The target is a putative acyl-CoA binding protein from Trypanosoma.

Target sequence: MVEETLDEKFQRLSKTLGVKATRPRMSIQTKLDLYGLWHQATGGPVKTPKPSRVNVVASTKWNARKKYEKLSKDEAKRKFVELAEKVVPPSNL

Starting nanobody, numbered sequentially along the chain: EVQLVESGGGLVKPGGSLRLSCAASGFTLRDNMNFWFRQAPGKEREFVSAIDDKGNTEYADSVKGRFTISRDNAKNSLYLQMNSLRAEDTAVYYCVTLDVTPPSLDFYWGQGTLVTVSS

Structure prediction before any mutation:
């Protein structure tokens, strides 16, 4: 039996979460954490300055990424997979 | 596809009341954070109210005590009860949903409904 690699898990879980028909119910905070971890894992720390708080869209995106800025890409990928596995049903049931 | 359709806008005199509705399809409102925003002529869109997945609500200071956001999960609908309306409440009101699907974090916007408060 061949175990998935971290990268394979990351890609599979990202795909499952990205498809609305297969996306599980989860809290908005969990969704924001997954968003921030995904961007940290793929693109690293947020590079833009903090937006005005009245720009709710920009502030929400920035804050979600900023939360994880000190993680390496690999650490962020591991945390993304760990969190996603708590909310995505096992694939084989 | 995600759709948000607002209704209930119209002309109302100062001090009056109006109830806005937003019907959602293609997703479940209770799983997301939902908002009312508004845009007055010549101004930027501004936050009015929010309700989260746990039912916690927030309001802009300018509407607190006069406006009430609510959600009917069975009808998959969002509402804004607007009381004690003032001329400065005149705007197009938008129903907005935060949709988080890695890699995306998107705010989906309805088409808007016009509220005019005038003598």
């Amino acid at each position: 039996m061949v175990e998935e690699t971290l990268d394979e898990k990351f890609q599979r879980l990202s795909k499952t979460l990205g498809v609305k028909a297969t996306r599980p119910r989860m809290s908005i905070q969990t969704k924001l954490d997954l968003y921030g971890l995904w961007h940290q894992a793929t693109g690293g720390p947020v590079k833009t300055p903090k937006p005005s708080r009245v720009n709710v869209v920009a502030s929400t995106k920035w804050n979600a990424r900023k939360k994880y800025e000190k993680l390496s890409k690999d650490e962020a990928k591991r945390k993304f997979v760990e969190l996603a596995e708590k909310v995505v049903p096992p694939s084989n049931l | 596809e995600v759709q948000l359709v607002e209704s209930g806008g119209g002309l109302v005199k100062p001090g009056g009341s109006l109830r806005l509705s937003c019907a959602a399809s293609g997703f479940t409102l209770r799983d997301n954070m939902n908002f009312w925003f508004r845009q007055a002529p010549g101004k930027e869109r501004e936050f009015v109210s929010a309700i989260d997945d746990k039912g916690n609500t927030e309001y802009a200071d300018s509407v607190k005590g006069r406006f009430t956001i609510s959600r009917d999960n069975a009808k998959n609908s969002l509402y804004l009860q607007m009381n004690s309306l003032r001329a400065e409440d005149t705007a197009v009101y938008y129903c907005v949903t935060l949709d988080v699907t890695p890699p995306s974090l998107d705010f989906y916007w309805g088409q808007g409904t016009l509220v005019t408060v005038s003598s």

All structures and binding outcomes here are predictions from computed models, not measurements.

The first trial applies Arg30Gln/Thr101Ile to the binder, and predicted binding stays flat. In CDR1, Gln30 removes a positive charge from beside target Arg25, and binder Thr28 comes to rest against that arginine. In CDR3, Ile101 keeps the contact with target Gly18 but, lacking a hydroxyl, replaces the hydrogen bond to target Arg23 with packing. Binder Asp53 also loses its hydrogen bond to the backbone of target Ile28. Gains and losses may cancel, and the starting sequence remains the working design.

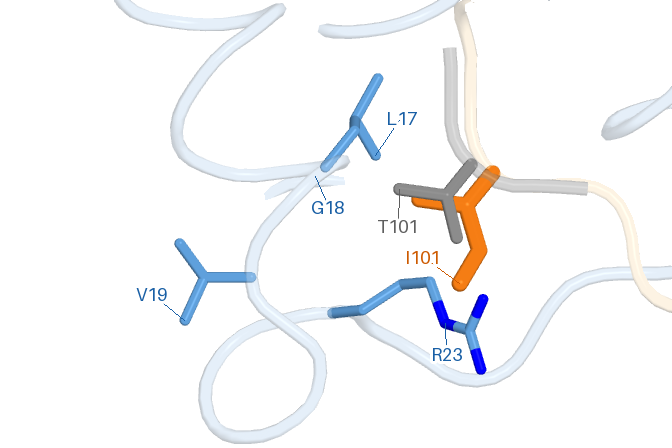
Thr101Ile near target Leu17, Gly18, Val19 and Arg23, with the old side chain in gray, the new one in orange and target residues in blue. Each close-up shows one of several predicted models, with close polar atoms joined by dashes; the discussion ignores those that don't recur across predictions.

The next substitution is Ser104Asn, and its computed consequence for complex formation is negligible. Serine at this CDR3 position only grazes target Tyr35, and the larger amide of asparagine does no more. Ser104 stays.

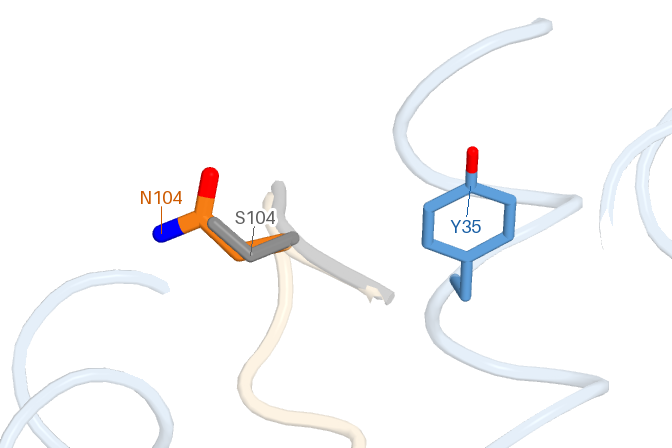
Ser104Asn in the binder beside target Tyr35.

One would expect the Leu98Met variant to bind more tightly than the working design. Leu98, in CDR3, lies against target Ile28, whereas methionine lies against target Thr60. Both side chains are hydrophobic, but methionine is unbranched and more flexible, which may let it settle into a space that leucine fits less comfortably. Met98 is carried forward.

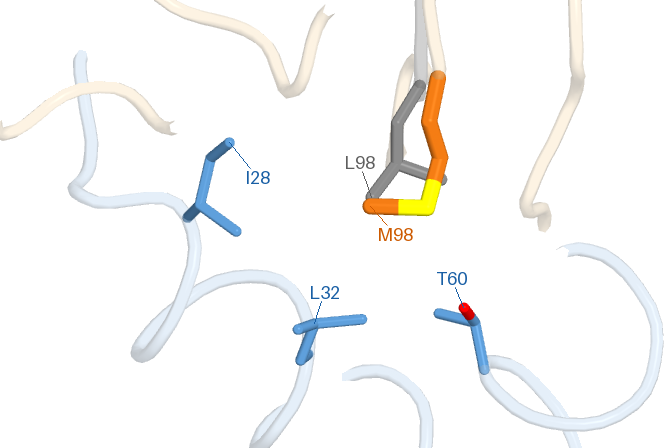
Leu98Met with target Ile28, Leu32 and Thr60.

Consider next Arg30Glu, which leaves predicted binding essentially unchanged. Reversing the charge turns an unfriendly approach to target Arg25 into a salt bridge. A plausible reason why this earns nothing is that ion pairs open to water are screened, and their attraction must also pay for lost hydration and mobility. The working design keeps Arg30.

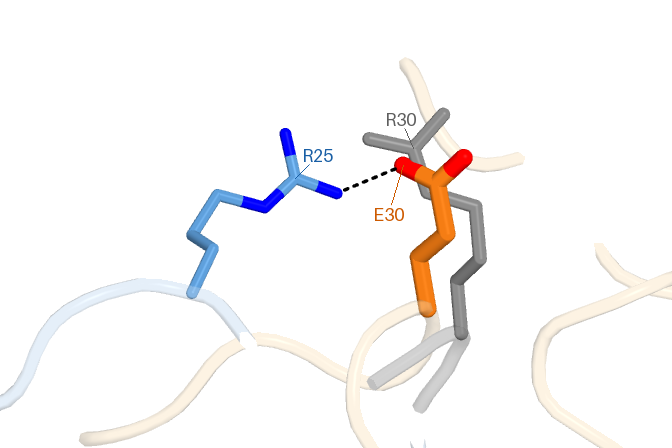
Arg30Glu in the binder beside target Arg25.

Val100Ile, compared with the working design, produces equivalent binding in the model. Either side chain at this CDR3 position rests on target Lys31 and Leu32, so the added carbon seems to be accommodated without finding a new partner. A backbone hydrogen bond appears between binder Gly26 and target Lys20, with no evident benefit. Val100 is retained.

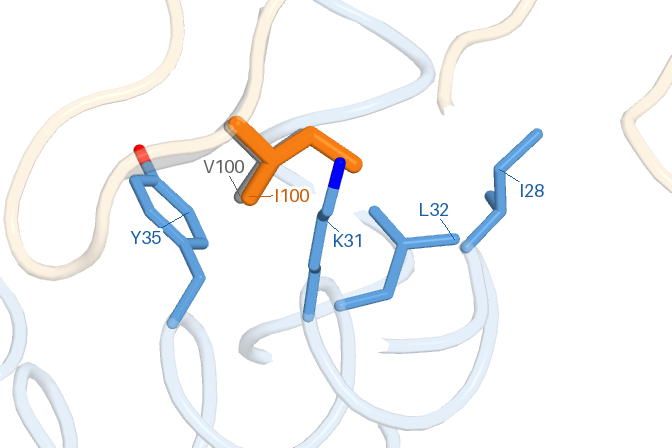
Val100Ile among target Ile28, Lys31, Leu32 and Tyr35.

If Phe35Asp is applied to the binder, predicted binding falls sharply. The CDR1 phenylalanine covers Val56 on a target helix, while the aspartate variant cannot be placed on the target with any confidence, so its contacts are unknown. The likely cause is that a short, charged side chain cannot replace an aromatic ring against a nonpolar surface, where it would shed water without gaining a partner. Phe35 stays.

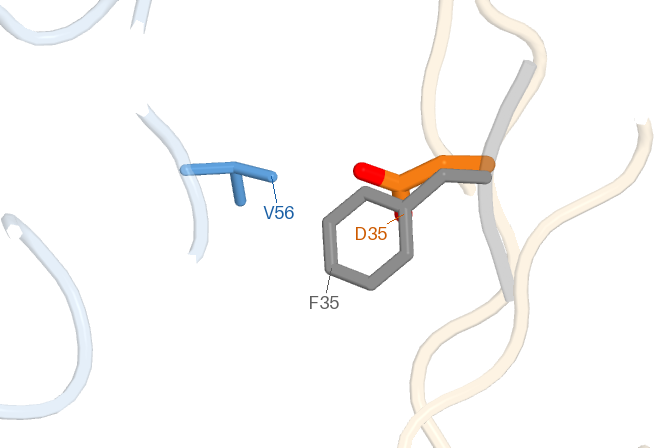
Phe35Asp in the binder, shown with target Val56.

For Ser104Thr, the modelled effect on complex formation is close to none. Like serine and asparagine, threonine makes only glancing contact with target Tyr35. Elsewhere, binder Met98 picks up target Leu32, and binder Phe107 takes over contact with target Val56 from binder Phe35 and Phe47. The packing appears to be redistributed without being improved, and the substitution is set aside.

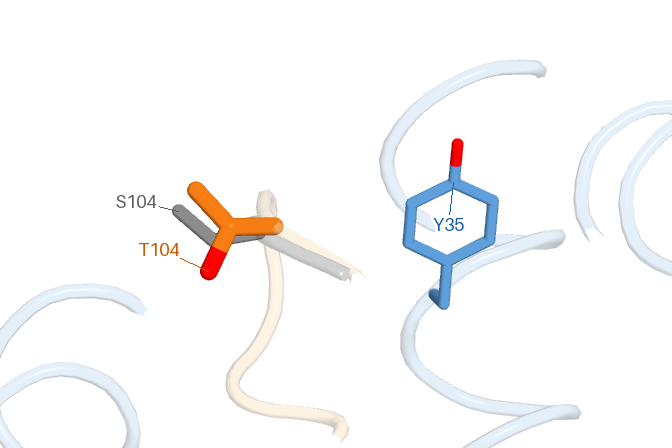
Ser104Thr in the binder beside target Tyr35.

The Asp99Glu variant is expected to hold the target more tightly than the working design does. Neither acid has a persistent target contact at this CDR3 position, and the only addition is that binder Pro102 meets target Lys31. The contacts therefore do not readily explain the gain, although a longer acidic side chain may suit a surface rich in lysine and arginine. Glu99 joins Met98 in the working design.

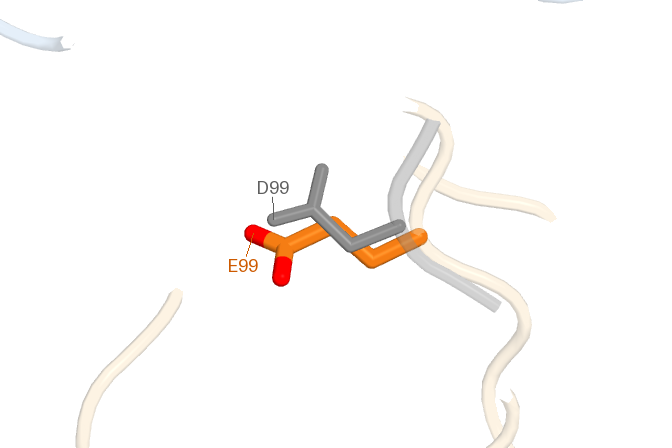
Asp99Glu in the binder, with no target residue close enough to be drawn.

The next trial concerns Arg30Gln/Pro103Leu, which hurts predicted binding. Gln30 again withdraws a like charge from target Arg25. In CDR3, Leu103 keeps proline's contact with target Trp38 and its backbone hydrogen bond to target His39, and also reaches target Gly18. Its neighbours adjust: binder Pro102 leaves target Lys31 for Leu17 and Arg23, and binder Val100 gains a backbone hydrogen bond to that lysine.

More contacts need not mean a better fit. Earlier changes at binder position 30 were tolerated, so suspicion falls on the bulk of leucine, though this trial does not isolate it. Neither substitution is kept.

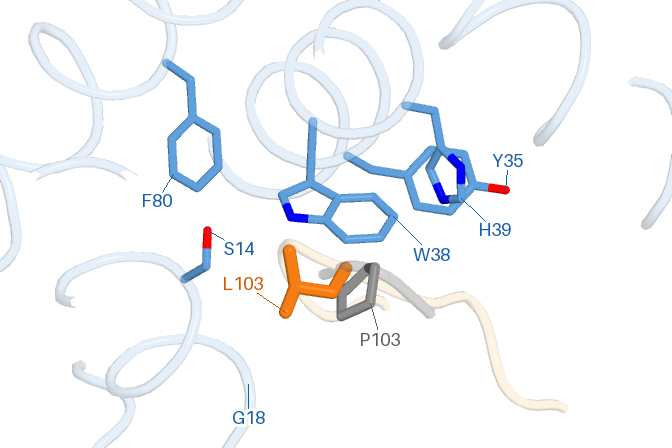
Pro103Leu with target Ser14, Gly18, Tyr35, Trp38, His39 and Phe80.

Arg30Ala/Met33Ser, set against the working design, gives looser computed binding. Ala30 removes the charge near target Arg25 and makes no lasting contact of its own. Met33, also in CDR1, lies against target Ile28, which the short, polar serine hardly reaches. Trimming two large side chains from one loop may leave it less well supported, but the loss cannot be assigned to either alone. Both original residues stay.

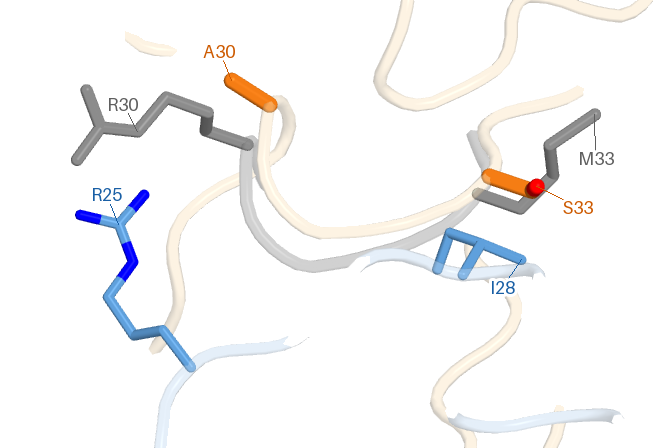
Arg30Ala/Met33Ser with target Arg25 and Ile28.

If Leu105Glu is introduced, predicted binding stays level. The CDR3 leucine touches target Tyr35, Thr60 and Lys61, whereas glutamate keeps only the lysine and forms a salt bridge with it. The binder also shifts on the target. Its Asn32 gains a hydrogen bond to target Lys31, its Phe35 and Ala50 meet target Val57 and Val56 respectively, and its Arg30 moves clear of target Arg25. In exchange, binder Asp53 loses its hydrogen bond to target Ile28, and binder Val100 parts from target Lys31. The trade appears even, and Leu105 remains.

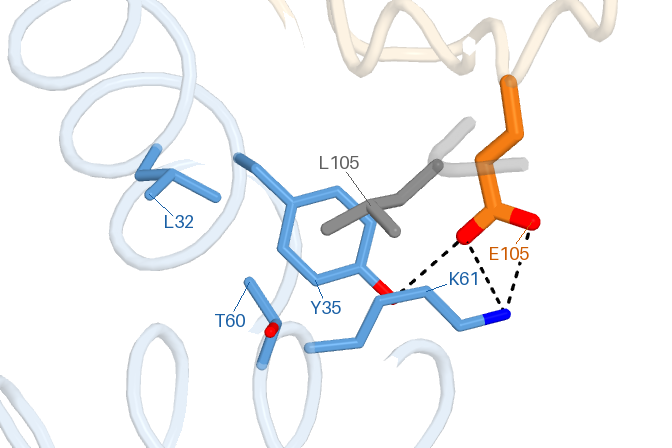
Leu105Glu among target Leu32, Tyr35, Thr60 and Lys61.

With Asp106Thr, the predicted result for complex formation is no real difference. Neither residue at this CDR3 position engages the target consistently in these models, so removing the charge breaks no stable interaction across the interface. The working design keeps Asp106.

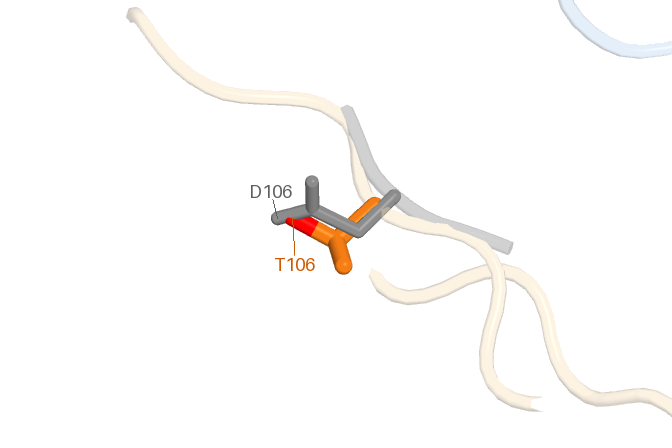
Asp106Thr in the binder, with no target residue near enough to be shown.

One would expect Lys54Glu/Pro103Ser to bind more tightly than the working design. Binder position 54, in CDR2, has no regular partner with either charge. Ser103 preserves the contact with target Trp38 and the backbone hydrogen bond to target His39. Around it CDR3 resettles: Glu99 forms a salt bridge with target Arg23 as binder Thr101 leaves that residue, binder Val100 meets target Tyr35, and binder Pro102 exchanges target Lys31 and Leu34 for Leu17.

Serine may free the loop to adjust, and a more negative binder may suit the basic site, but the two effects cannot be separated. Both substitutions are carried forward.

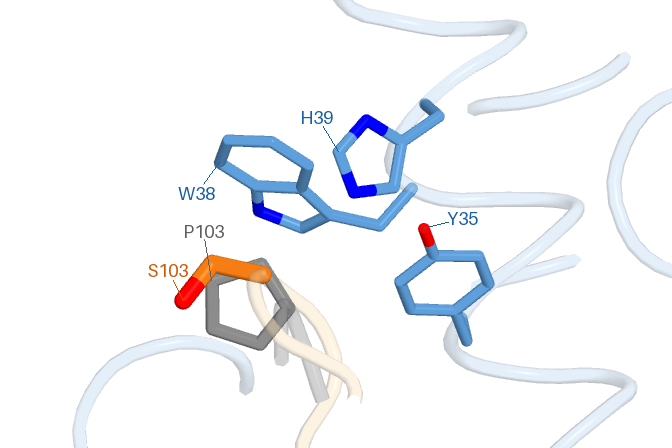
Pro103Ser with target Tyr35, Trp38 and His39.

Now take Leu105Arg, which is predicted to damage binding severely. Leucine's contacts with target Tyr35, Thr60 and Lys61 give way to a complex with no reliable geometry. Since glutamate is tolerated here, the loss of leucine alone is an unlikely explanation. More probably, a long, positive side chain is unwelcome beside target Lys61. The substitution is rejected.

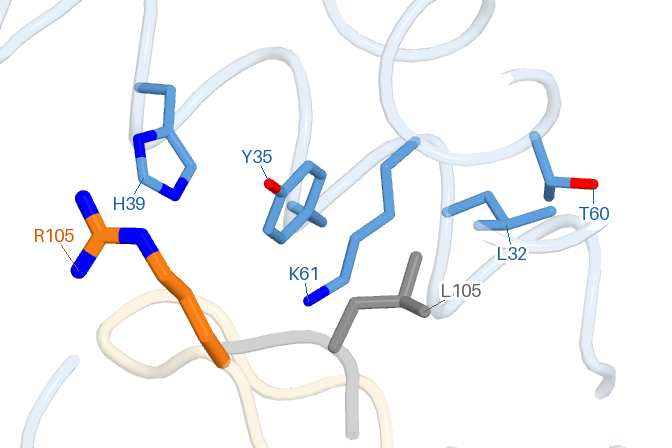
Leu105Arg with target Leu32, Tyr35, His39, Thr60 and Lys61.

Leu105Glu, tried on the working design that now carries Glu54 and Ser103, produces tighter predicted binding. As before, glutamate gives up target Tyr35 and Thr60 and pairs with target Lys61. Binder Asn32 again bonds to target Lys31, and binder Arg30 leaves target Arg25. This time binder Asp31 also gains contact with target Met26 and a hydrogen bond between its backbone and that of target Ile28. Binder Phe37 loses target Val56, and binder Asp53 loses its bond to target Ile28.

The closer seating of CDR1 may be what tips the balance, and it suggests that the worth of a substitution depends on the sequence around it. Glu105 is adopted.

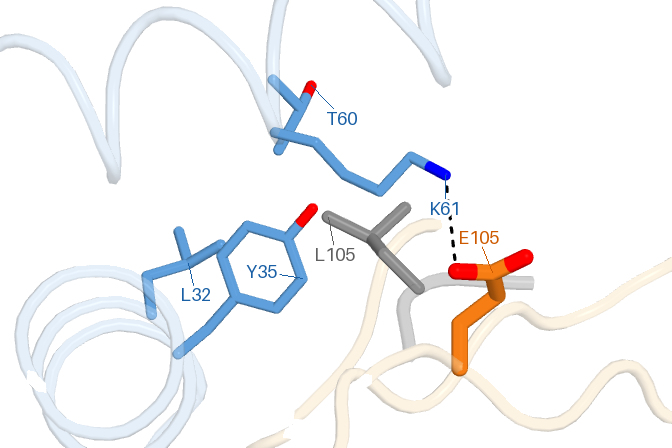
Leu105Glu beside target Lys61, with Leu32, Tyr35 and Thr60 of the target also drawn.

If Asp31Leu is applied, computed binding goes down. Leucine can lie along target Arg25 and keeps the backbone hydrogen bond to target Lys31, but it cannot reproduce aspartate's salt bridge to the arginine. The contact with target Met26 and the backbone pairing with target Ile28 also disappear. The acid seems to help position CDR1 for several interactions at once, and Asp31 is retained.

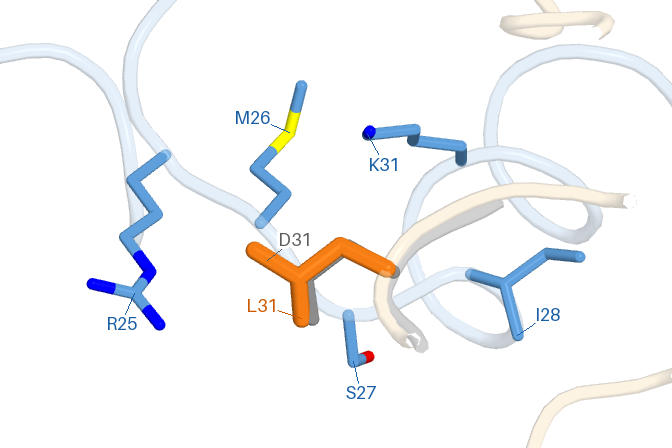
Asp31Leu with target Arg25, Met26, Ser27, Ile28 and Lys31.

Met98Leu restores the starting residue, and its predicted consequence is a large loss of binding. Both side chains now touch target Val57, so the visible differences lie elsewhere. Binder Glu99 loses a salt bridge to target Lys20, binder Val100 leaves target Lys31, and the backbone hydrogen bond to target His39 passes from binder Ser103 to Pro102. New contacts from binder Met33 to target Thr60 and binder Thr101 to target Arg23 do not compensate. Methionine's advantage may thus lie in how it lets CDR3 sit, more than in any single partner. Met98 stays.

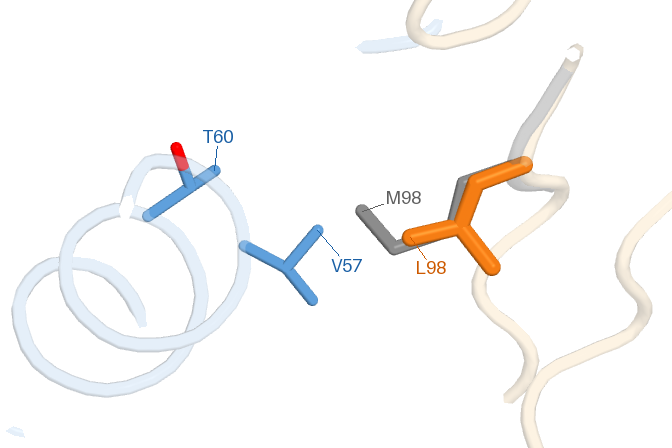
Met98Leu with target Val57 and Thr60.

The Met33Ser variant is expected to bind about as tightly as the working design. Serine only brushes target Ile28 and Thr60, where methionine rests on the isoleucine, and binder Val100 loses target Lys31. Binder Met98 gains target Thr60, perhaps making up the difference. The earlier loss with Arg30Ala/Met33Ser may therefore reflect the alanine, the pairing or the sequence in which it was made. Met33 is kept.

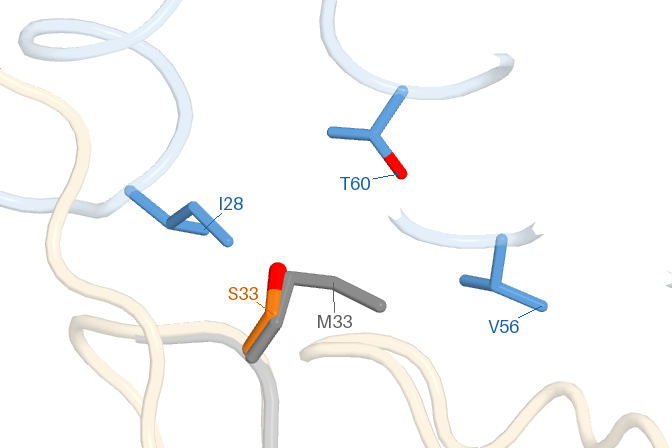
Met33Ser with target Ile28, Val56 and Thr60.

The best design of the series carries Lys54Glu/Leu98Met/Asp99Glu/Pro103Ser/Leu105Glu. It is predicted to bind far better than the starting nanobody, and its interface is modelled with confidence.

Final sequence: EVQLVESGGGLVKPGGSLRLSCAASGFTLRDNMNFWFRQAPGKEREFVSAIDDEGNTEYADSVKGRFTISRDNAKNSLYLQMNSLRAEDTAVYYCVTMEVTPSSEDFYWGQGTLVTVSS

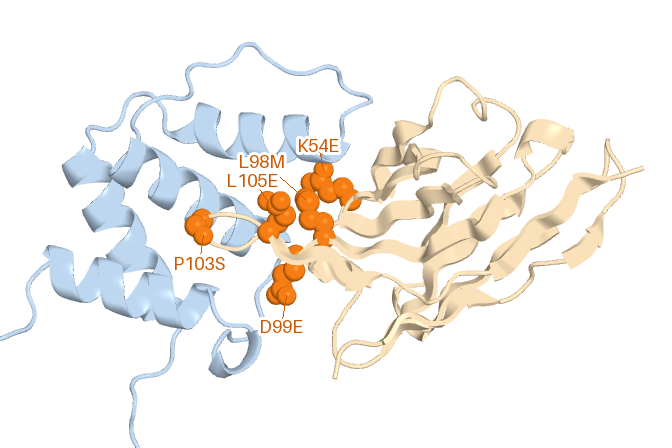
The final complex, with the target in pale blue, the binder in pale orange and the side chains that differ from the start as orange spheres.

Against this target, the predictions favor a binder that combines hydrophobic packing with well-placed acids. In the final model, binder Asp31 pairs with target Arg25, binder Glu99 with target Lys20, Arg23 and Lys31, and binder Glu105 with target Lys61. Single substitutions support all three, although Glu105 helps only once Glu54 and Ser103 are present. Salt bridges from binder Glu58 to target Arg53 and binder Asp106 to target Arg23 fit the pattern, but their value is not established.

The predicted nonpolar requirements are clearest at binder position 35, where an aromatic ring covers target Val56 and Val57, and position 98, where flexible methionine is preferred to branched leucine. Binder Val100 lies on target Lys31, Leu32 and Tyr35, and binder Pro102 on target Leu17, Trp38 and Phe80. A small residue appears to suit binder position 103, whose backbone bonds to target His39.

The models disfavor aspartate at binder position 35, arginine at 105, leucine at 31 or 98, and possibly extra bulk at 103. They offer little reward for the changes tried at 30, 104 and 106, even when one adds a salt bridge. An acid appears most useful where it meets a basic partner and also lets the surrounding loops sit closely against the target.